Client: The target is adenosylmethionine decarboxylase from Gammaproteobacteria: MSTRSSNRRHAALAGRHLLIECFGGHADLDAETLESLLRASAAAGGATVLSCHLHGFGAGRGVTGVALLAESHITVHTWPERGYAAFDVFMCGNCEARQAATIIEQAVPGATVDIHAVDRPRSGDRP

The starting nanobody, numbered sequentially along its chain, is: QVQLVESGGGLVQPGRSLRLSCAASGYNLQYLLVAWYRQAPGKQRELVASIDYEGSTKYADSVKGRFTISRDNGKNTVYLQMNSLKPEDTAVYYCNVGGNRYWGQGTQVTVSS

A model of the two together, with the target as the first chain:
Amino acid sequence: MSTRSSNRRHAALAGRHLLIECFGGHADLDAETLESLLRASAAAGGATVLSCHLHGFGAGRGVTGVALLAESHITVHTWPERGYAAFDVFMCGNCEARQAATIIEQAVPGATVDIHAVDRPRSGDRP
Amino acid sequence: QVQLVESGGGLVQPGRSLRLSCAASGYNLQYLLVAWYRQAPGKQRELVASIDYEGSTKYADSVKGRFTISRDNGKNTVYLQMNSLKPEDTAVYYCNVGGNRYWGQGTQVTVSS
């Protein structure tokens, strides 16, 4: 049974994973614009972007993509036909995942946005 | 709802200037790639200028040095300053976010002596 080193170091190892449901205009953005949004979101979270990979499925058919970060990732998948975009923000270390999500939210003020937060590893009593 | 409204077009003589505005609701333009396009009668819509979230800009070769794209984040508005206008610049001008299929009515620019 290992002892905890410190509260600050334990918190720094835990990642925050935000599952972000967007209903509205995010769903209509093309790959180039979604790349800009992912990069802006990563910057707001204090993360370092290593690369971005996005694929547009054609006019009106959506986008899937990822920003690879030194601190984890941000992903997106859009369904224009449903007016729906799914983002996830996974960040650990000294990053501010909520700040990254705030940029995604603020980019389309008229959208309905719902965010679920999960810590990884999940919290609880650990031996 | 998302709405983009272009304004500032008109009829002007060659060599004159116009400033186009693109006002948005439903998008916060400071975080998005925003572009001006134009479409002349009988021609395809073409990219004129774009600006990204960091303020980096791109221009069509035909307008470089004459047109300037800019953004006022406080007004959520993107501008196209068009100097030294030529008859070849006659078109309907549209702003667009990210290649979005949503297009406004545009604003007519006519350059004629």

Consultant: All the structures and binding effects here are computed, and would take experiments to confirm.

Client: Is the nanobody predicted to bind better with L32W in CDR1?

Consultant: No, far worse. The original leucine rests against target T33, whereas with tryptophan the complex has no reliable placement. The large ring may not fit the available space. The starting design remains the reference.

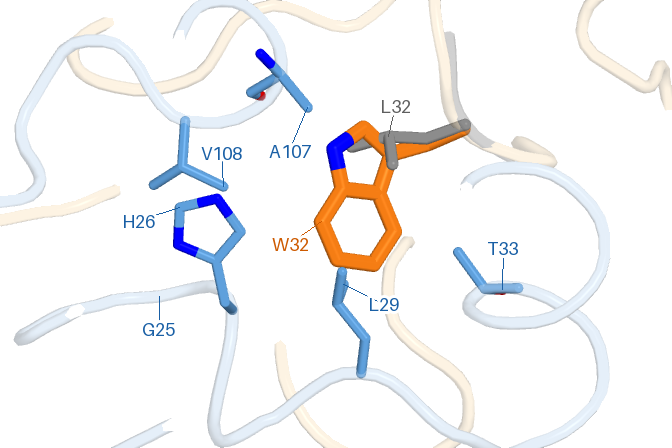
L32W overlaid on the earlier pose near target L29, T33 and A107, with the old side chain gray, the new one orange and target residues blue. Here and below, any dashes link polar atoms that lie close in one sampled model; a bond that most other predictions lack is treated as absent in the text.

Client: Which way should Y31R, also in CDR1, shift affinity?

Consultant: Sharply downward, by prediction. The tyrosine lies against I103, Q106 and A107 on a target helix and hydrogen-bonds to Q106. Arginine leaves the binding mode uncertain, perhaps because a flexible, charged chain is a poor replacement for a ring on this mostly nonpolar patch.

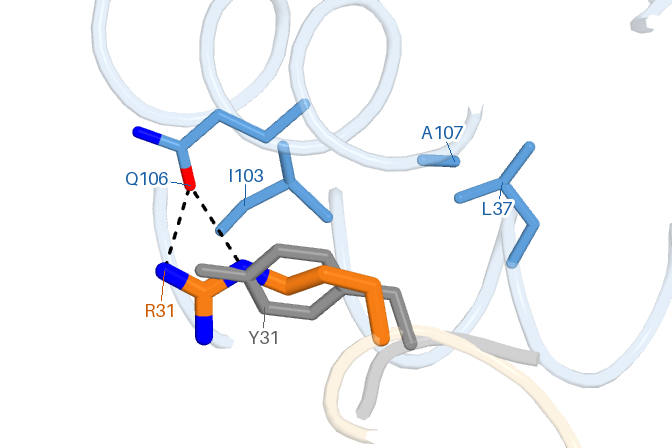
Y31R beside target L37, I103, Q106 and A107.

Client: How is modelled binding affected by Y27G/L33Y?

Consultant: Very negatively. In CDR1, Y27 covers target G25, L29 and V108 and hydrogen-bonds to the G25 backbone, while L33 meets target E32 and T33. No dependable complex emerges for the pair. Stripping away one ring could leave a gap and adding the other could crowd the helix, but their effects can't be separated.

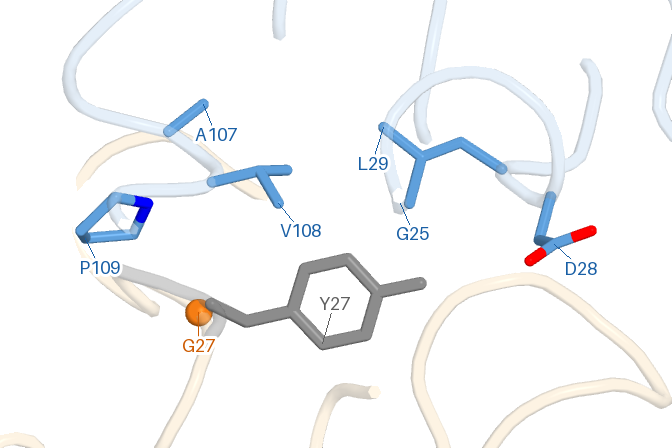
Y27G from the Y27G/L33Y design, near target G25, L29 and V108.

Client: With V97I in CDR3, is the nanobody expected to become less sticky?

Consultant: No, about equally sticky in the prediction. Valine only grazes target T33, and isoleucine just brushes T33 and L29. The extra carbon seems too peripheral to matter, so the reference keeps valine.

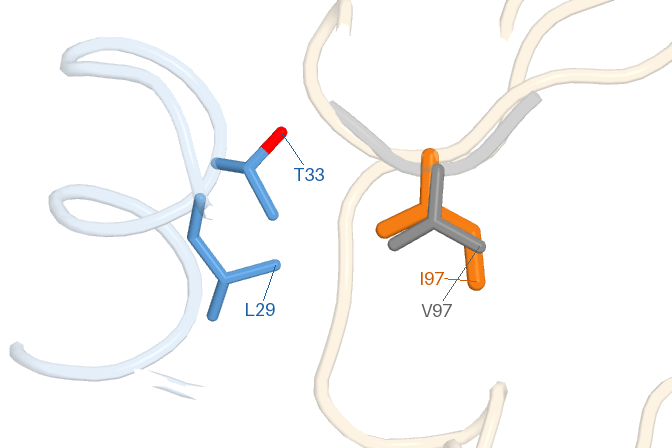
V97I near target L29 and T33.

Client: Does L32I improve predicted binding?

Consultant: No, it comes out worse. Isoleucine keeps leucine's contact with target T33 and also reaches A107, but the backbone of nanobody G98 loses its hydrogen bond to T33. Branching closer to the backbone may disturb how the neighboring loops sit, outweighing the added contact.

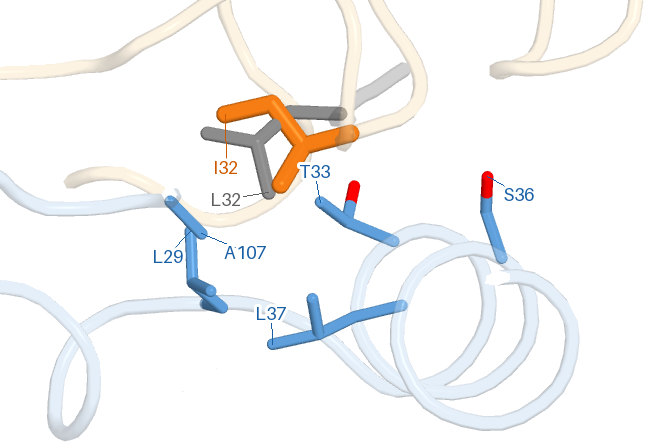
L32I among target L29, T33, L37 and A107.

Client: What direction do you predict for Y31T?

Consultant: Downward; affinity likely drops a long way. Threonine still touches target I103, but gives up tyrosine's contacts with Q106 and A107, including the Q106 hydrogen bond. Nanobody G99 also loses its backbone hydrogen bond to target D30. Threonine is probably too small to span the patch.

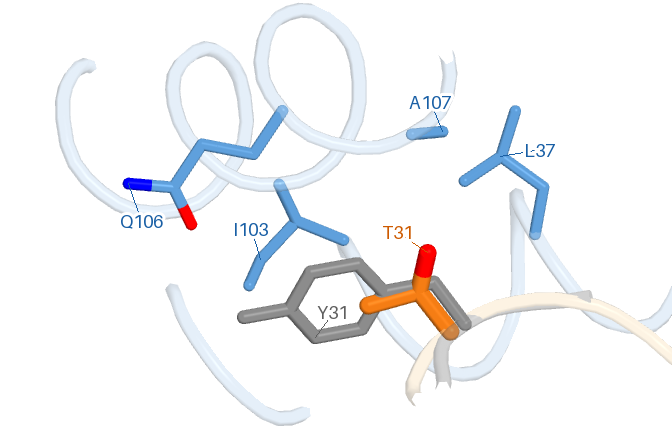
Y31T facing target I103, Q106 and A107.

Client: What does L32K do to binding?

Consultant: The predicted effect is strongly negative. Leucine's contact with target T33 gives way to a complex that can't be placed with confidence. Lysine would bring a charge into largely nonpolar surroundings, which is probably costly.

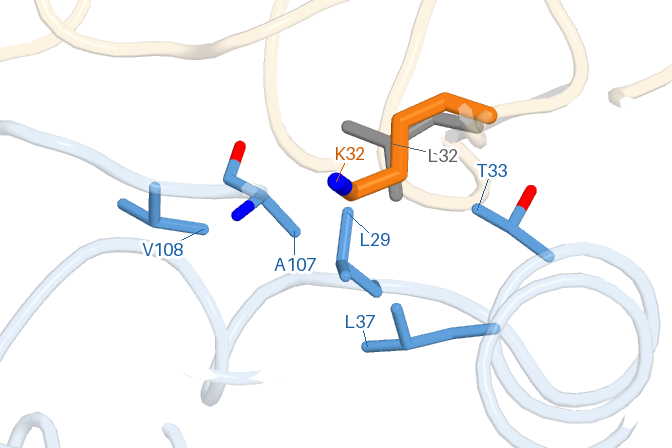
L32K overlaid on the earlier pose near target L29, T33, L37 and V108.

Client: Does Y27F/Y31F make the modelled nanobody less sticky?

Consultant: No, it is predicted to become stickier, and this design becomes the reference. Both rings lose their hydroxyls. F27 stays against target L29 and V108 but lets go of G25. F31 keeps I103 and A107, loses Q106, and gains contact with A40 and a backbone hydrogen bond to S36. Purely nonpolar rings may suit these patches better, though neither substitution can be credited individually.

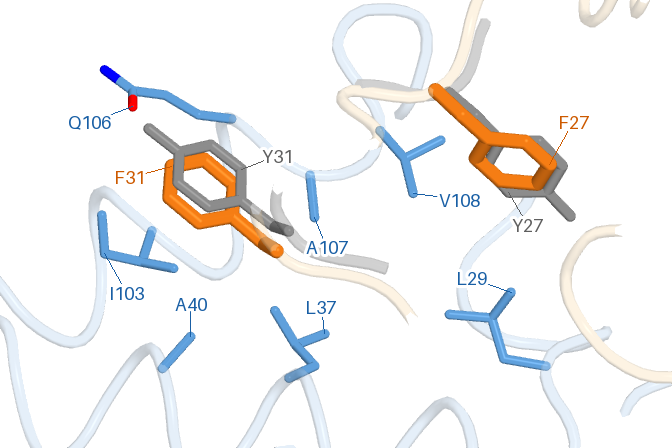
Y27F/Y31F with target L29, L37, A40, I103, A107 and V108.

Client: Starting from there, should F27Y/L32F bind better?

Consultant: No, far worse in the prediction. F27 was against target L29 and V108, and L32 against T33; now there is no trustworthy pose. Since the starting design accommodates Y27 and other replacements of L32 fare poorly, I suspect the ring at 32, but this pair doesn't isolate it.

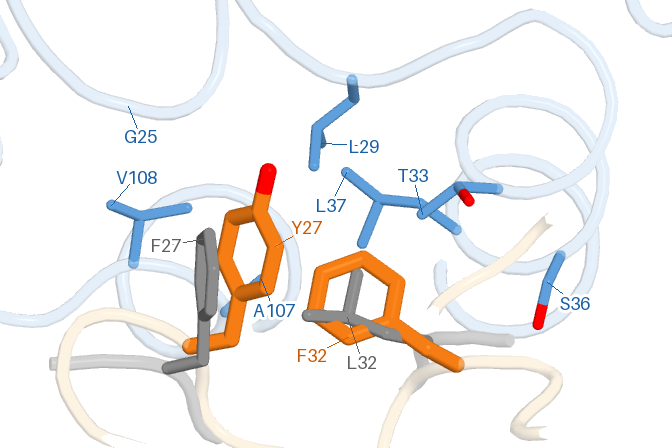
F27Y/L32F near target G25, L29, T33, L37 and V108.

Client: Where is affinity expected to go with L33P/G98I?

Consultant: Steeply downward; the predicted complex becomes unreliable. In the reference, L33 leans on target E32 and T33, and G98 in CDR3 hydrogen-bonds through its backbone to T33 and to the backbone of D30. Proline restricts the chain and isoleucine adds bulk where the two proteins approach closely, so either could be responsible.

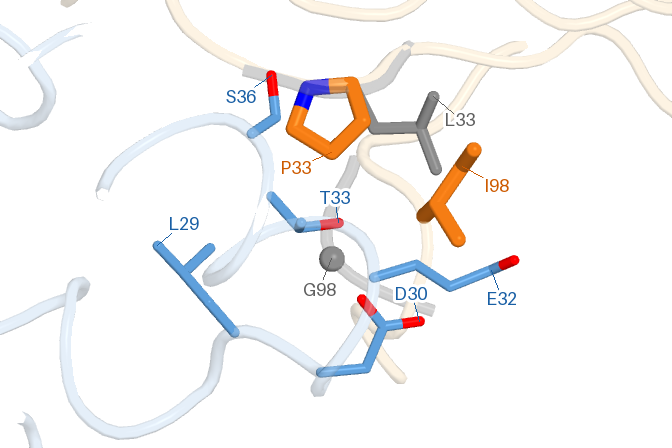
L33P/G98I overlaid on the earlier pose near target D30, E32 and T33.

Client: How does G98L alone affect binding?

Consultant: Very negatively, according to the prediction. No credible pose remains to support glycine's hydrogen bonds with target D30 and T33. This suggests that the close approach depends on having no side chain here, or on a backbone shape that glycine adopts most easily.

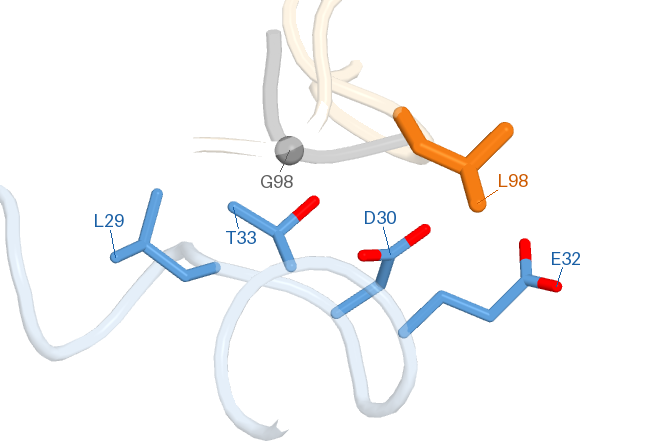
G98L overlaid on the earlier pose near target L29, D30 and T33.

Client: With Y53N in CDR2, would the nanobody be less sticky?

Consultant: No, stickier by prediction, so the reference now includes N53. Tyrosine lies along target S36, R39 and A40, with its backbone hydrogen-bonded to S36. Asparagine drops R39, keeps S36 and A40, and hydrogen-bonds to the S36 backbone. Nanobody F31 loses its bond to S36, but in the new pose has a backbone-to-backbone bond with target L37. A compact polar side chain may fit this helix face more comfortably.

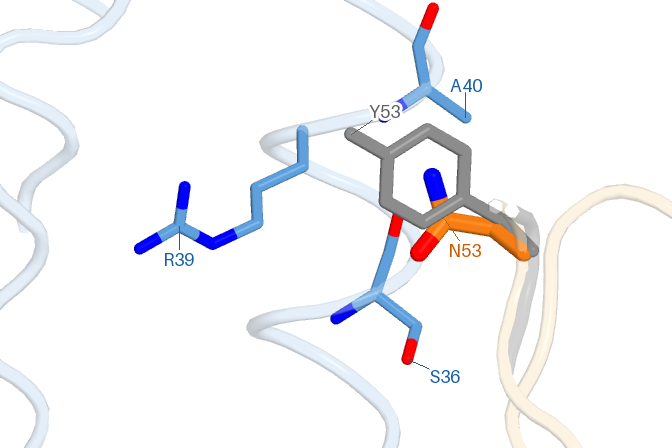
Y53N beside target S36, R39 and A40.

Client: Is predicted binding any better with F31D/N53H?

Consultant: No, far worse, with no convincing arrangement of the complex. F31 had covered target A40, I103, Q106 and A107, and N53 had bonded to the S36 backbone. A charged aspartate on that mostly nonpolar patch is a plausible cause, although histidine may contribute too.

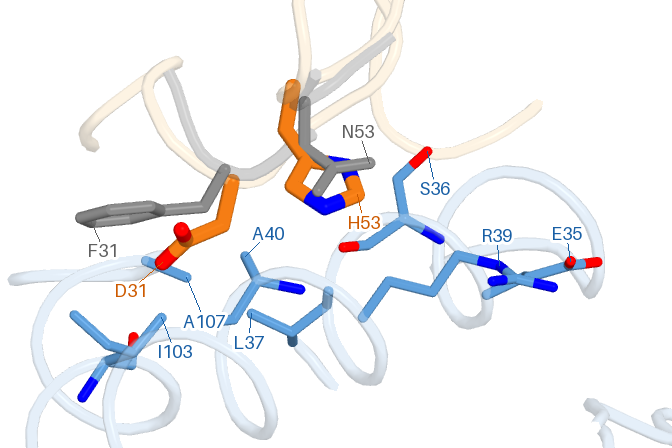
F31D/N53H overlaid on the earlier pose near target S36, L37, A40, I103 and A107.

Client: Predict how G98S/G99Y in CDR3 shifts affinity.

Consultant: Downward; it likely falls a great deal. S98 touches target D30 and hydrogen-bonds to the D28 backbone, but loses glycine's backbone pairing with D30. Y99 keeps its own backbone bond to D30. Elsewhere, hydrogen bonds disappear from nanobody F31 to target L37, from N53 to S36 and from Y102 to D28. Together, the new side chains seem to unsettle the whole interface.

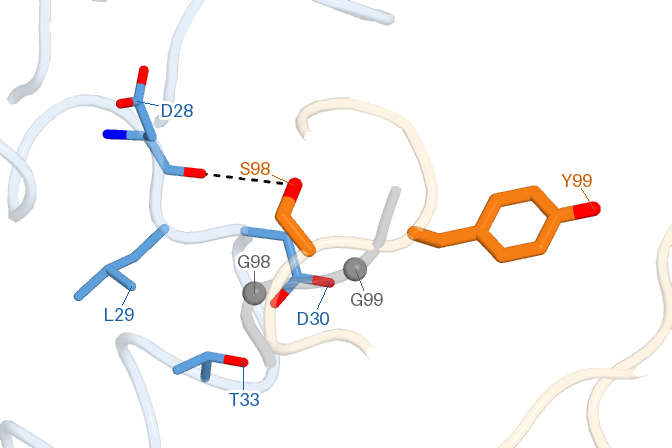
G98S/G99Y near target D28, L29, D30 and T33.

Client: And how is binding affected by L32V?

Consultant: Negatively, and by a large predicted margin. Leucine touches target T33, while the valine design has no well-defined pose. With larger, smaller, charged and differently branched residues all faring worse, the position appears to need leucine's particular reach and shape.

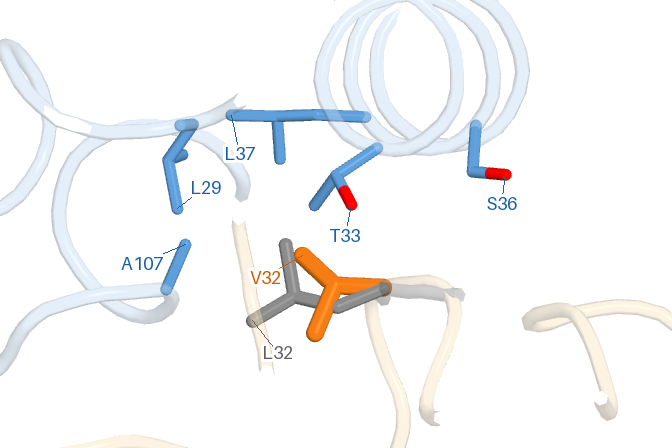
L32V among target L29, T33, L37 and A107.

Client: Is the G99K design expected to be less sticky?

Consultant: Yes, the prediction makes it less sticky. Lysine touches target D30 but forms no salt bridge, despite the opposite charges. Glycine's backbone hydrogen bond to D30 goes, as does that of neighboring G98. A side chain here may shift the loop away from its preferred backbone contacts.

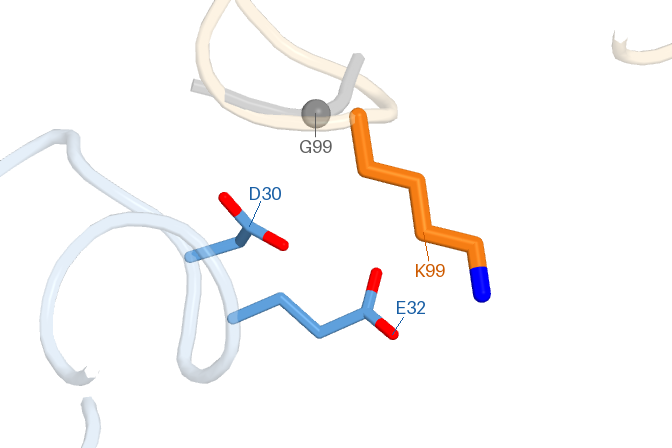
G99K beside target D30 and E32.

Client: Does G26L in CDR1 give better modelled binding?

Consultant: No, far worse. Glycine only skims target A107, V108 and P109, and leucine skims the last two, which explains little. Farther away, nanobody R101 and Y102 lose their close contact with target D28, including the Y102 hydrogen bond. Replacing glycine may reshape CDR1 and tilt the nanobody.

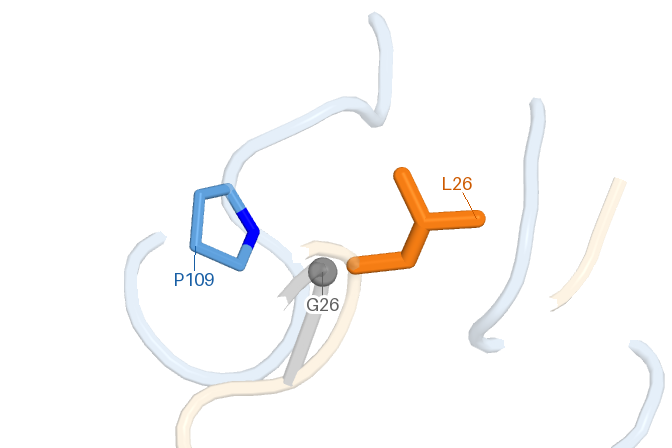
G26L near target P109.

Client: Which direction does affinity take with L33M/N53G?

Consultant: Downward; a large drop is predicted. Methionine preserves leucine's contacts with target E32 and T33. G53 has a backbone hydrogen bond to S36, but lacks asparagine's close fit against S36 and A40. Nanobody E54 gains contact with target R39, while F31 loses its backbone bond to L37. Removing the asparagine side chain may be the greater cost, though the pair leaves that open.

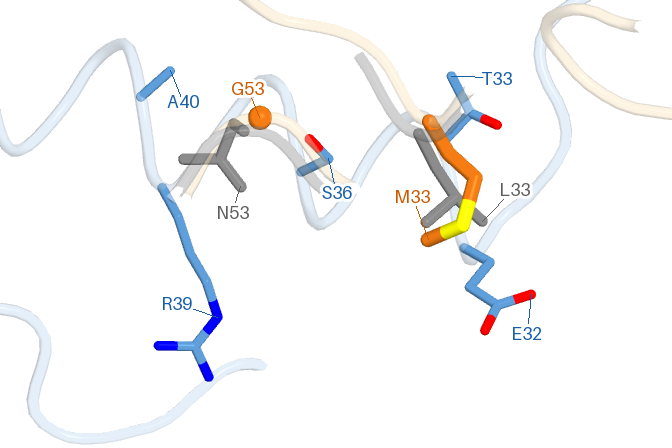
L33M/N53G along target E32, T33, S36, R39 and A40.

Client: How does F27M affect predicted binding?

Consultant: Positively, and it becomes the reference. Methionine retains phenylalanine's contacts with target L29 and V108 and adds G25. Tyrosine also reached G25, so that contact is unlikely to be the whole explanation. A flexible nonpolar chain may conform to this patch better than a rigid ring.

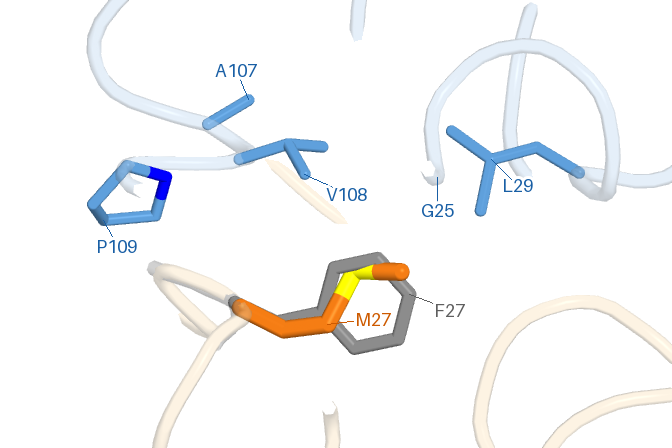
F27M among target G25, L29 and V108.

Client: Which design comes out best overall?

Consultant: The one carrying Y27M/Y31F/Y53N relative to the start. It is predicted to bind far better than the starting nanobody, and its interface is modelled with confidence.

Its sequence is: QVQLVESGGGLVQPGRSLRLSCAASGMNLQFLLVAWYRQAPGKQRELVASIDNEGSTKYADSVKGRFTISRDNGKNTVYLQMNSLKPEDTAVYYCNVGGNRYWGQGTQVTVSS

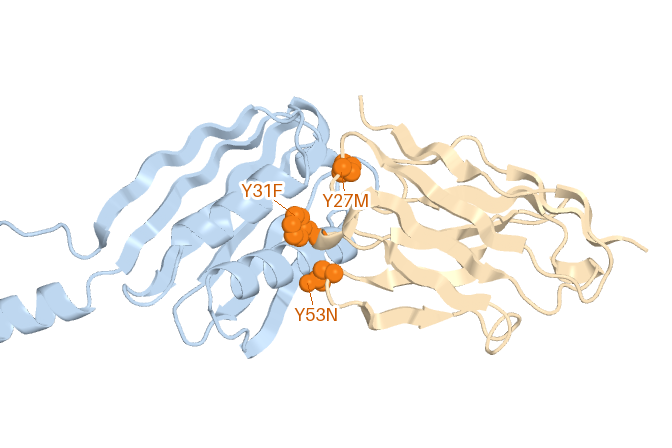
The final complex, with the target pale blue, the nanobody pale orange and the side chains that differ from the start as orange spheres.

Client: So what does this target want from a binder?

Consultant: The predictions favor well-fitted nonpolar side chains in CDR1. That means methionine at 27 against target G25, L29 and V108, and phenylalanine at 31 across A40, I103, Q106 and A107. Leucine is favored at 32, against target T33. Leucine also serves at 33, against E32 and T33, though its alternatives appear only in pairs.

Around that core, they favor polar contacts, many involving backbone. Nanobody N28 pairs with the backbone of target A107, and F31 with that of L37. A compact asparagine at 53 bonds to target S36. In CDR3, G98 bonds to target D30 and T33, while R101 forms a salt bridge and Y102 a hydrogen bond with D28.

The predictions argue against charged or small residues at nanobody position 31, against replacing L32, and against adding side chains to the glycines at 26, 98 and 99. A new contact is no gain if it costs the backbone hydrogen bonds that appear to hold the loops in place.